# A minibinder for a lipoyl-binding domain

The target is a lipoyl-binding domain-containing protein from Lactobacillales.

Target sequence: MIKEVLFPKLSAKTNDGVIVKWNKKVGQEVELDEVLYEVETEKTIIEVESPLAGVLKEIKAEEGDTVKVDQVIAEMEVD

Starting minibinder: MSEEELRELVEDIVEKAVNLKKKRPEMSEEALEKFMDNKLEELAEEYPDEFSEEIFEEMYAYMYDLFYRKLEELAEEQ

Backbone model:
Amino acid sequence: MIKEVLFPKLSAKTNDGVIVKWNKKVGQEVELDEVLYEVETEKTIIEVESPLAGVLKEIKAEEGDTVKVDQVIAEMEVD
Amino acid sequence: MSEEELRELVEDIVEKAVNLKKKRPEMSEEALEKFMDNKLEELAEEYPDEFSEEIFEEMYAYMYDLFYRKLEELAEEQ
């Protein structure tokens, strides 16, 4: 089953950030609450944990991309 | 692949980081450094036969020297 990963609201003050690193590669297993990517918002780097357990199937927002709250940034295959 | 060709690929990483800073002046140096570090690691994974430990260290130093020189140029142009 394919589920979309959305960029979450990380702060009351801002709705966007820049992805600086994906900590998982396409095809890799991801556990629940494992760090999936790192994003900069408001001059802070935040490690964003995966909301799902499964296999990372596609990355839709690349490193260096600005992403907004509720933007689809990846797809995961969940059992 | 020659060392000159590797330097050109590293220069592309620096250009992307400088462009991020231009587009988002509020981006921290820490975030730009993490972006570049990650990109150099990805480059080394793509070309494992070209990156000895010594060459990686050389490209790392070159990347940071070039990056901060370009940031100084931006500050002077204001």
């Amino acid at each position: 089953m394919i589920k979309e990963v959305l960029f979450p609201k990380l702060s009351a003050k801002t709705n966007d950030g820049v992805i600086v690193k994906w900590n998982k590669k396409v095809g890799q297993e991801v556990e629940l609450d494992e760090v999936l990517y790192e994003v900069e918002t408001e001059k802070t780097i935040i490690e964003v944990e995966s909301p799902l357990a499964g296999v990372l199937k596609e990355i839709k927002a690349e490193e260096g991309d600005t992403v907004k709250v509720d933007q689809v940034i990846a797809e995961m295959e969940v059992d | 692949m020659s060392e000159e060709e590797l330097r050109e690929l590293v220069e592309d990483i620096v250009e992307k980081a400088v462009n991020l800073k231009k587009k988002r002046p509020e981006m921290s140096e820490e975030a730009l450094e993490k972006f570049m570090d990650n990109k150099l690691e990805e480059l080394a994974e793509e070309y494992p036969d070209e990156f000895s430990e010594e060459i990686f260290e050389e490209m790392y130093a070159y990347m940071y020297d070039l990056f901060y020189r370009k940031l100084e140029e931006l500050a002077e142009e204001q």

Every structure and every effect on binding described here is computed, not measured.

## The binder's loop and flanking helices

The first variant puts leucine in place of the binder's Met27, and is expected to be a weaker binder. Methionine lies in the loop between the first two helices, against the target's Val18. Leucine keeps that contact and also touches the target's Glu40, which gains a hydrogen bond from the binder's Ser28. These added contacts do not explain the loss, so the starting design remains the incumbent.

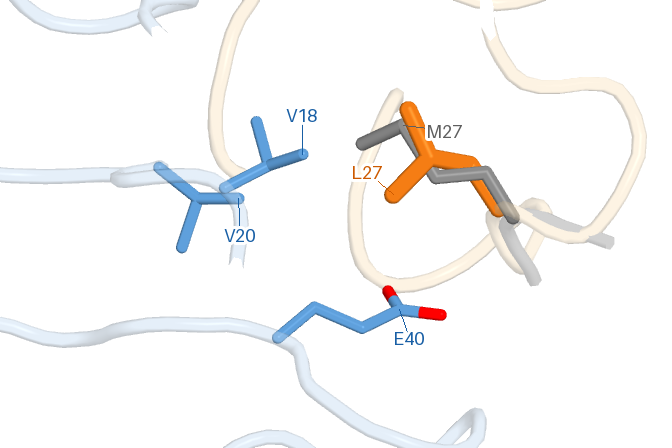
Leucine in place of Met27 near the target's Val18, Val20 and Glu40, with the old side chain gray, the new one orange and target residues blue. Here and below, any dashes link polar atoms that lie close in one sampled model; the text counts only contacts that most of the models share.

Serine in place of the binder's Asn38, with arginine in place of both Tyr64 and Glu76, leaves predicted affinity about the same. On the second helix, serine does what asparagine did, resting against the target's Lys21 and hydrogen bonding to its Glu63. The two third-helix positions make no lasting contact before or after. The binder's Ser28 gains a hydrogen bond to the target's Glu40, while its Lys39 loses a salt bridge to Glu63. The incumbent stays.

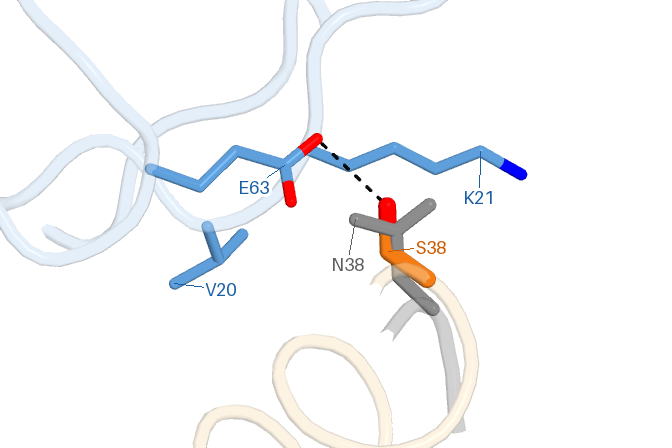
Serine in place of Asn38, with the target's Val20, Lys21 and Glu63.

Next the binder takes isoleucine in place of Leu20, glycine in place of Ser28 and histidine in place of Phe35. The result is a large predicted loss, with no reliable binding pose. In the incumbent, Leu20 on the first helix and Phe35 on the second both cover the target's Gly64, and Phe35 also lies against its Glu63; Ser28 only grazes the target. Glycine exposes a flat patch of backbone that polar histidine may cover less well, though any of the three mutations could be responsible.

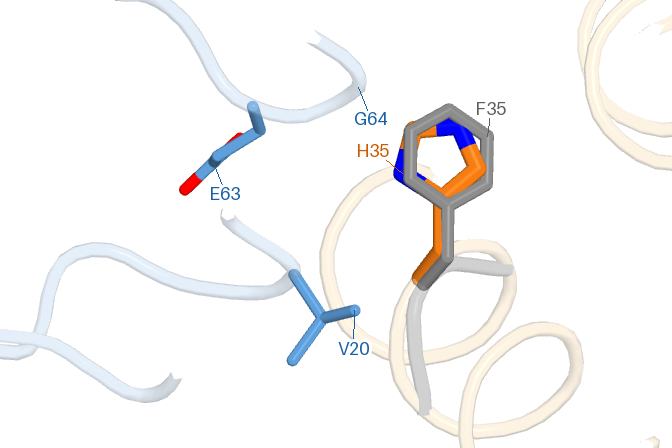
Histidine in place of Phe35, overlaid on the incumbent's pose, with the target's Val20, Glu63 and Gly64.

Alanine in place of the binder's Phe35, with arginine in place of both Lys39 and Glu42, is expected to reduce affinity sharply. The complex is no longer placed with confidence. Lys39 had paired with the target's Glu63, and Glu42 had sat near that same negative charge, so arginines look reasonable here. I suspect the missing ring over the target's Gly64, but that mutation is not tested alone.

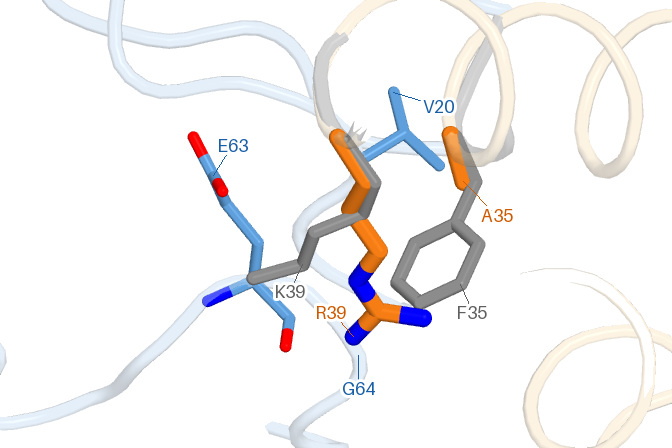
Alanine in place of Phe35 and arginine in place of Lys39, overlaid on the incumbent's pose, with the target's Val20, Glu63 and Gly64.

A variant with asparagine in place of the binder's Arg24, aspartate in place of Ser28 and valine in place of Asn38 is far inferior by the score. No dependable pose emerges. It gives up the loop arginine's salt bridge to the target's Asp16, brings an acid near the target's Glu40, and removes the side chain that hydrogen bonds to its Glu63. These effects cannot be separated.

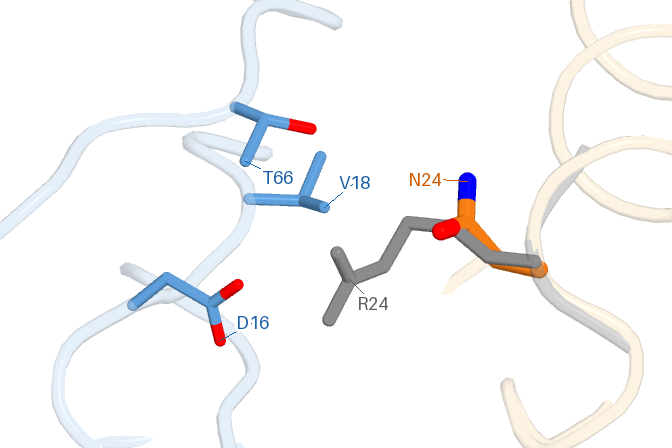
Asparagine in place of Arg24, overlaid on the incumbent's pose, with the target's Asp16, Val18 and Thr66.

## The face against the target's strands

With valine in place of Leu20 and glutamine in place of Ala31, the binder is expected to be much weaker. Its position on the target becomes uncertain. Leu20 had covered the target's Gly64, while Ala31, on the second helix, had fitted against its Glu40 and Ile45. Glutamine may need more room than that methyl group occupies, although both positions change at once.

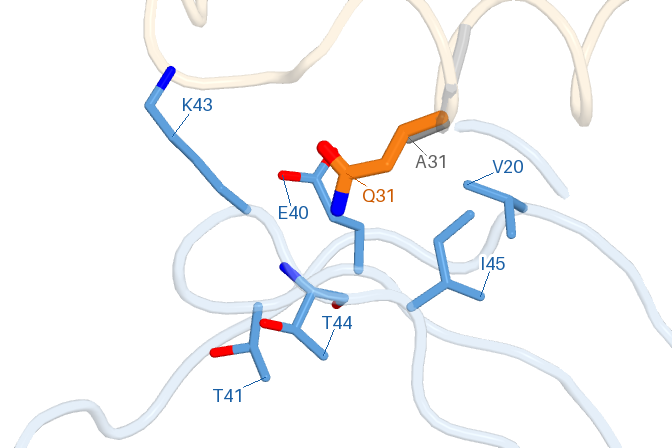
Glutamine in place of Ala31, overlaid on the incumbent's pose, with target residues including Val20, Glu40, Lys43 and Ile45.

Leucine in place of the binder's Met27, tyrosine in place of Lys34 and glycine in place of Glu42 together bring a large predicted loss. There is no trustworthy pose to inspect. Lys34 normally lays its hydrocarbon stem across the target's Val20 and Ile45 and forms a salt bridge with its Glu38. Tyrosine cannot supply that charge, glycine may loosen the helix, and the leucine was already unfavorable alone.

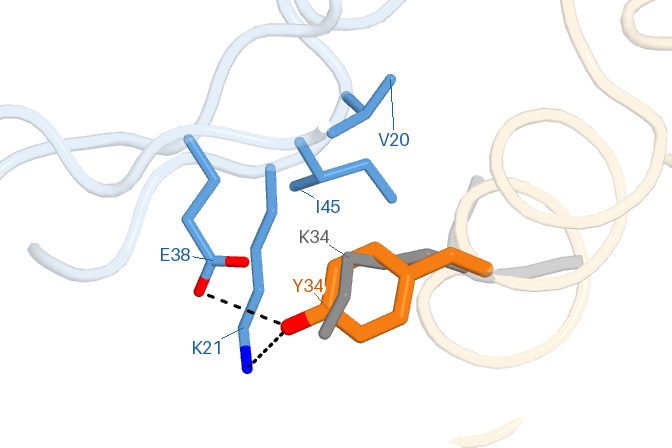
Tyrosine in place of Lys34, with the target's Val20, Lys21, Glu38 and Ile45.

Three mutations on the binder's second helix follow: valine in place of Ala31, arginine in place of Lys34 and alanine in place of Asn38. Predicted affinity falls steeply, and the pose is unresolved. Arginine keeps the charge facing the target's Glu38, but it and valine add bulk near the target's Ile45, while alanine drops a side-chain hydrogen bond to its Glu63. Conserving the charge is not enough in this combination.

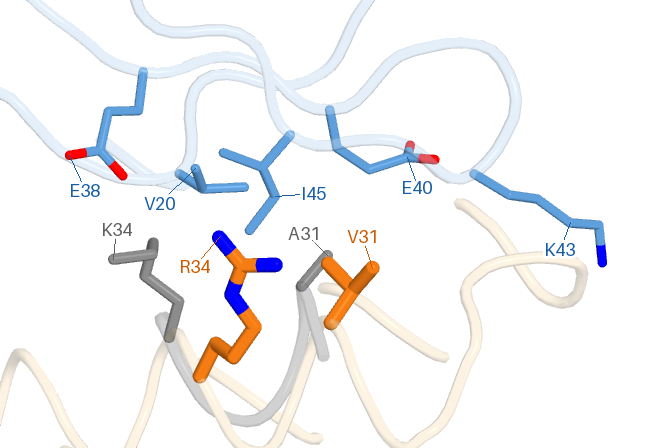
Valine in place of Ala31 and arginine in place of Lys34, with the target's Val20, Glu38, Glu40, Lys43 and Ile45.

## Charged and polar contacts

Glutamine in place of the binder's Lys39, with lysine in place of Glu42, is expected to enhance affinity. Position 39 trades its salt bridge to the target's Glu63 for a hydrogen bond. One helical turn along, position 42 goes from a like charge beside Glu63 to a salt-bridge partner. The likely benefit is that Glu63 now has two complementary partners here and loses an acidic neighbor. This variant becomes the incumbent, and both mutations carry forward.

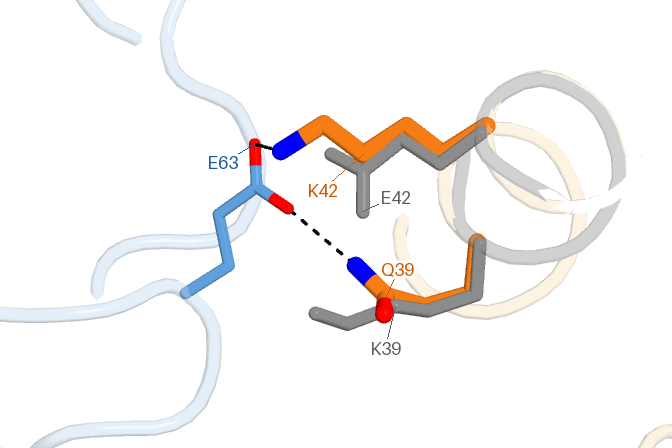
Glutamine in place of Lys39 and lysine in place of Glu42, with the target's Glu63.

Glutamate in place of the binder's Arg24 and leucine in place of Ala31 make a variant that is far inferior by the score. It finds no convincing pose. In the new incumbent, Arg24 bridges to the target's Asp16 and Glu40 and leans on its Val18. Glutamate would face two like charges, and leucine could crowd the target's Ile45.

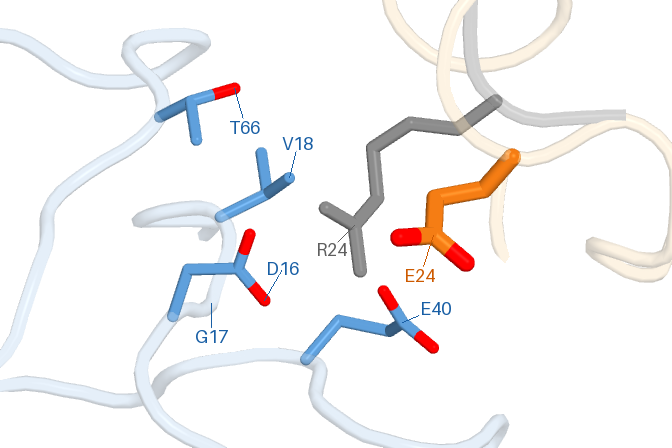
Glutamate in place of Arg24, with the target's Asp16, Gly17, Val18, Glu40 and Thr66.

The binder next receives glycine in place of Ala31, glutamate in place of Lys34 and aspartate in place of Asn38, and is expected to be much weaker. Its docking is indeterminate. Lys34 does sit near the target's like-charged Lys21, but reversing it sacrifices the salt bridge to the target's Glu38. The new acids would face that residue and the target's Glu63, while glycine removes the methyl against its Ile45.

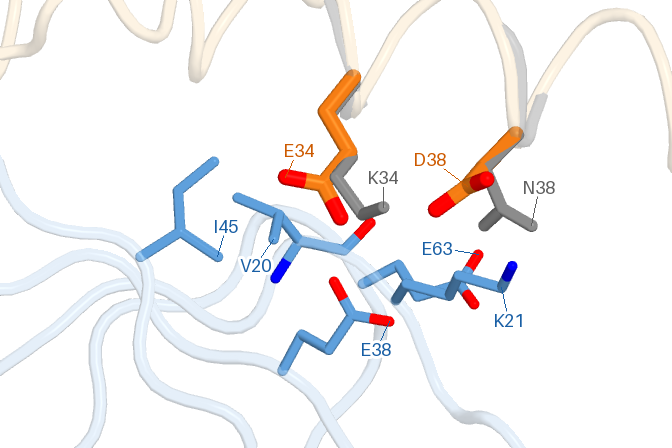
Glutamate in place of Lys34 and aspartate in place of Asn38, overlaid on the incumbent's pose, with the target's Val20, Lys21, Glu38, Ile45 and Glu63.

## The first helix and the loop

Lysine in place of the binder's Leu20, on its own, gives a large predicted loss. With this single mutation the pose becomes unreliable. Leucine had offered a nonpolar surface to the target's Gly64, and a long, charged side chain is probably a poor substitute in that contact, even with acidic target residues nearby.

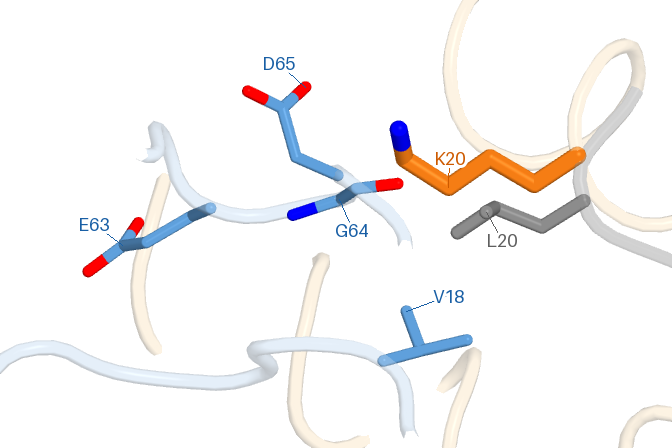
Lysine in place of Leu20, with the target's Val18, Glu63, Gly64 and Asp65.

Combining valine in place of the binder's Leu20, glutamate in place of Arg24 and asparagine in place of Met27 is expected to reduce affinity greatly. No clear binding mode survives. Glutamate again approaches the target's Asp16 and Glu40, and polar asparagine replaces the methionine against its Val18 and Glu40. The valine's own effect over the target's Gly64 cannot be read from this mixture.

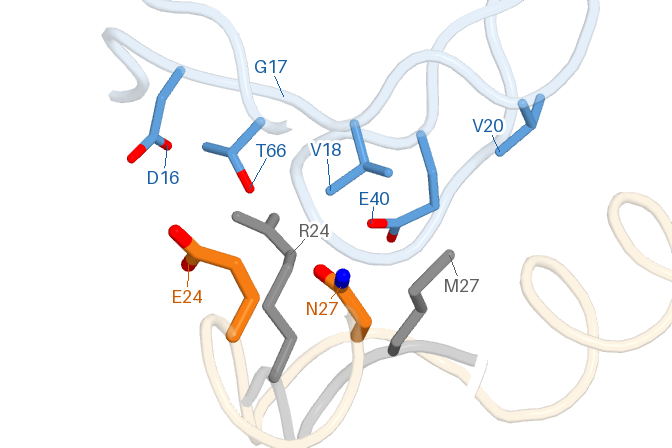
Glutamate in place of Arg24 and asparagine in place of Met27, with target residues including Asp16, Val18, Glu40 and Thr66.

With tyrosine in place of the binder's Arg7, asparagine in place of Arg24 and threonine in place of Met36, the variant is superior by the score. Asparagine exchanges the arginine's two salt bridges and Val18 contact for a hydrogen bond to the target's Thr66. The binder's Glu26 gains a salt bridge to the target's Lys43, while its Met27 lets go of Val18 and Glu40. Positions 7 and 36 have no persistent target contact but could act through the fold, so asparagine cannot take sole credit. Its earlier poor showing evidently depended on context. All three mutations enter the incumbent.

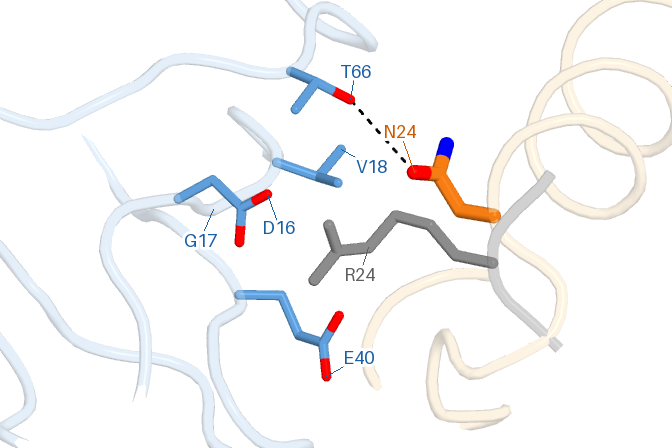
Asparagine in place of Arg24, with the target's Asp16, Gly17, Val18, Glu40 and Thr66.

Aspartate in place of the binder's Ser28, plus tryptophan in place of Ala31, produces a steep predicted loss. The pose is too uncertain to interpret. Ser28 had been touching the target's Lys43, which might welcome an acid, but the target's Glu40 is also close. Tryptophan is probably too large for the alanine's place against Glu40 and Ile45.

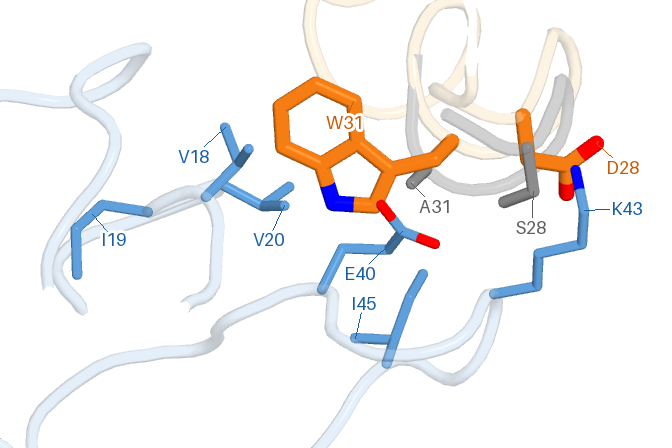
Tryptophan in place of Ala31 and aspartate in place of Ser28, overlaid on the incumbent's pose, with target residues including Val18, Glu40, Lys43 and Ile45.

## Contacts with the target's Glu63, Gly64 and Glu40

Arginine in place of the binder's Asn38 is expected to make a weaker binder. It turns the hydrogen bond with the target's Glu63 into a salt bridge, but abandons the contact with the target's Lys21. The binder's Glu26 also loses its salt bridge to the target's Lys43. Since serine kept both of asparagine's contacts, a short, neutral side chain probably suits this spot between opposite charges. The incumbent is retained.

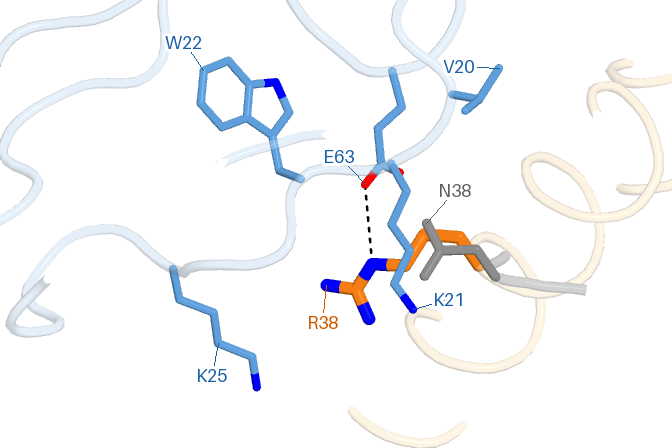
Arginine in place of Asn38, with the target's Val20, Lys21, Trp22, Lys25 and Glu63.

Valine in place of the binder's Leu20, now alone, yields a predicted gain. It still covers the target's Gly64. The binder's Met27 returns to the target's Val18 and its Ser28 hydrogen bonds to Glu40, while its Lys34 packs less against the target's Glu38 and Ile45. The shorter nonpolar side chain may let the loop settle closer. The two earlier losses with this valine involved other mutations and other incumbents; here it is adopted.

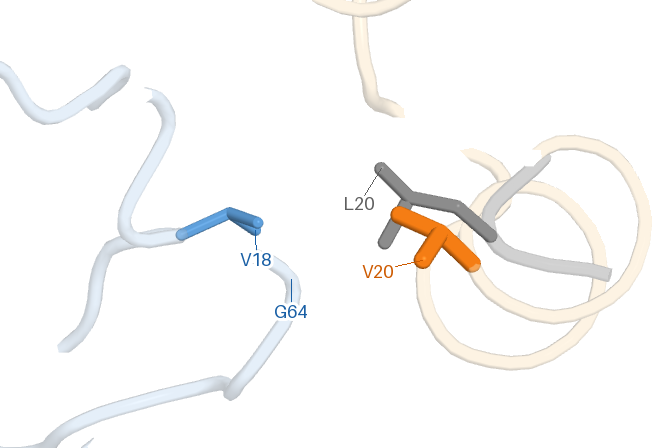
Valine in place of Leu20, with the target's Val18 and Gly64.

Threonine in place of the binder's Ser28 is essentially level by the score. It preserves both the backbone and side-chain hydrogen bonds to the target's Glu40, and adds packing against Glu40 and Lys43. The binder's Glu26, however, loses a backbone hydrogen bond to that lysine. The changes may offset one another, and serine stays.

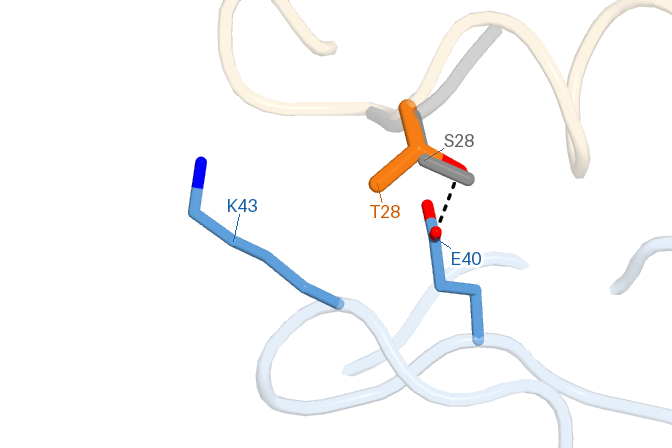
Threonine in place of Ser28, with the target's Glu40 and Lys43.

## The complex as a whole

The best design carries Tyr7, Val20, Asn24, Thr36, Gln39 and Lys42. Its interface is confidently predicted, and it is expected to be a much stronger binder than the starting design.

Final sequence: MSEEELYELVEDIVEKAVNVKKKNPEMSEEALEKFTDNQLEKLAEEYPDEFSEEIFEEMYAYMYDLFYRKLEELAEEQ

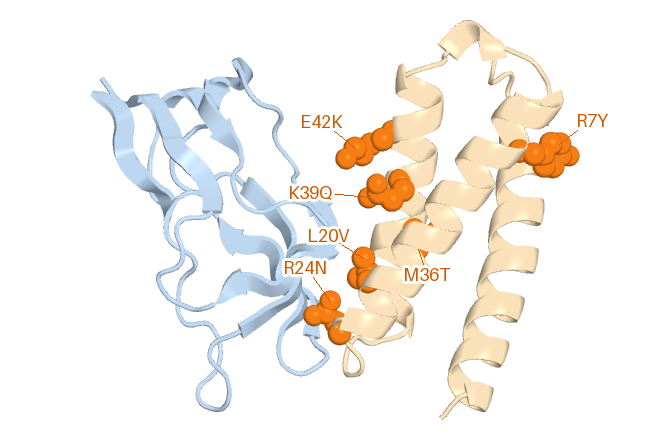
The final complex, with the target pale blue, the binder pale orange and side chains that differ from the start as orange spheres.

The predictions favor nonpolar cover for the target's Gly64, from valine at binder position 20 and phenylalanine at 35, with methionine at 27 against the target's Val18. They favor keeping the binder's small Ala31 against the target's Glu40 and Ile45, and its Lys34 across the target's Val20 to Glu38. Every variant altering 31, 34 or 35 scores much worse, though always with other mutations present.

Around the target's Glu63, the preferred arrangement is a short, neutral hydrogen-bonding residue at binder position 38, glutamine at 39 and lysine at 42. Farther along, the binder's Glu45 pairs with the target's Lys25 and is never varied. In the loop, asparagine at 24 reaches the target's Thr66, the binder's Glu26 makes a backbone hydrogen bond with the target's Lys43, and serine or threonine at 28 serves its Glu40.

The predictions argue directly against lysine at binder position 20, leucine at 27 and arginine at 38. Less certainly, they disfavor bulk or glycine at 31, and acids at 24, 28, 34 or 38, where the target already presents carboxylates.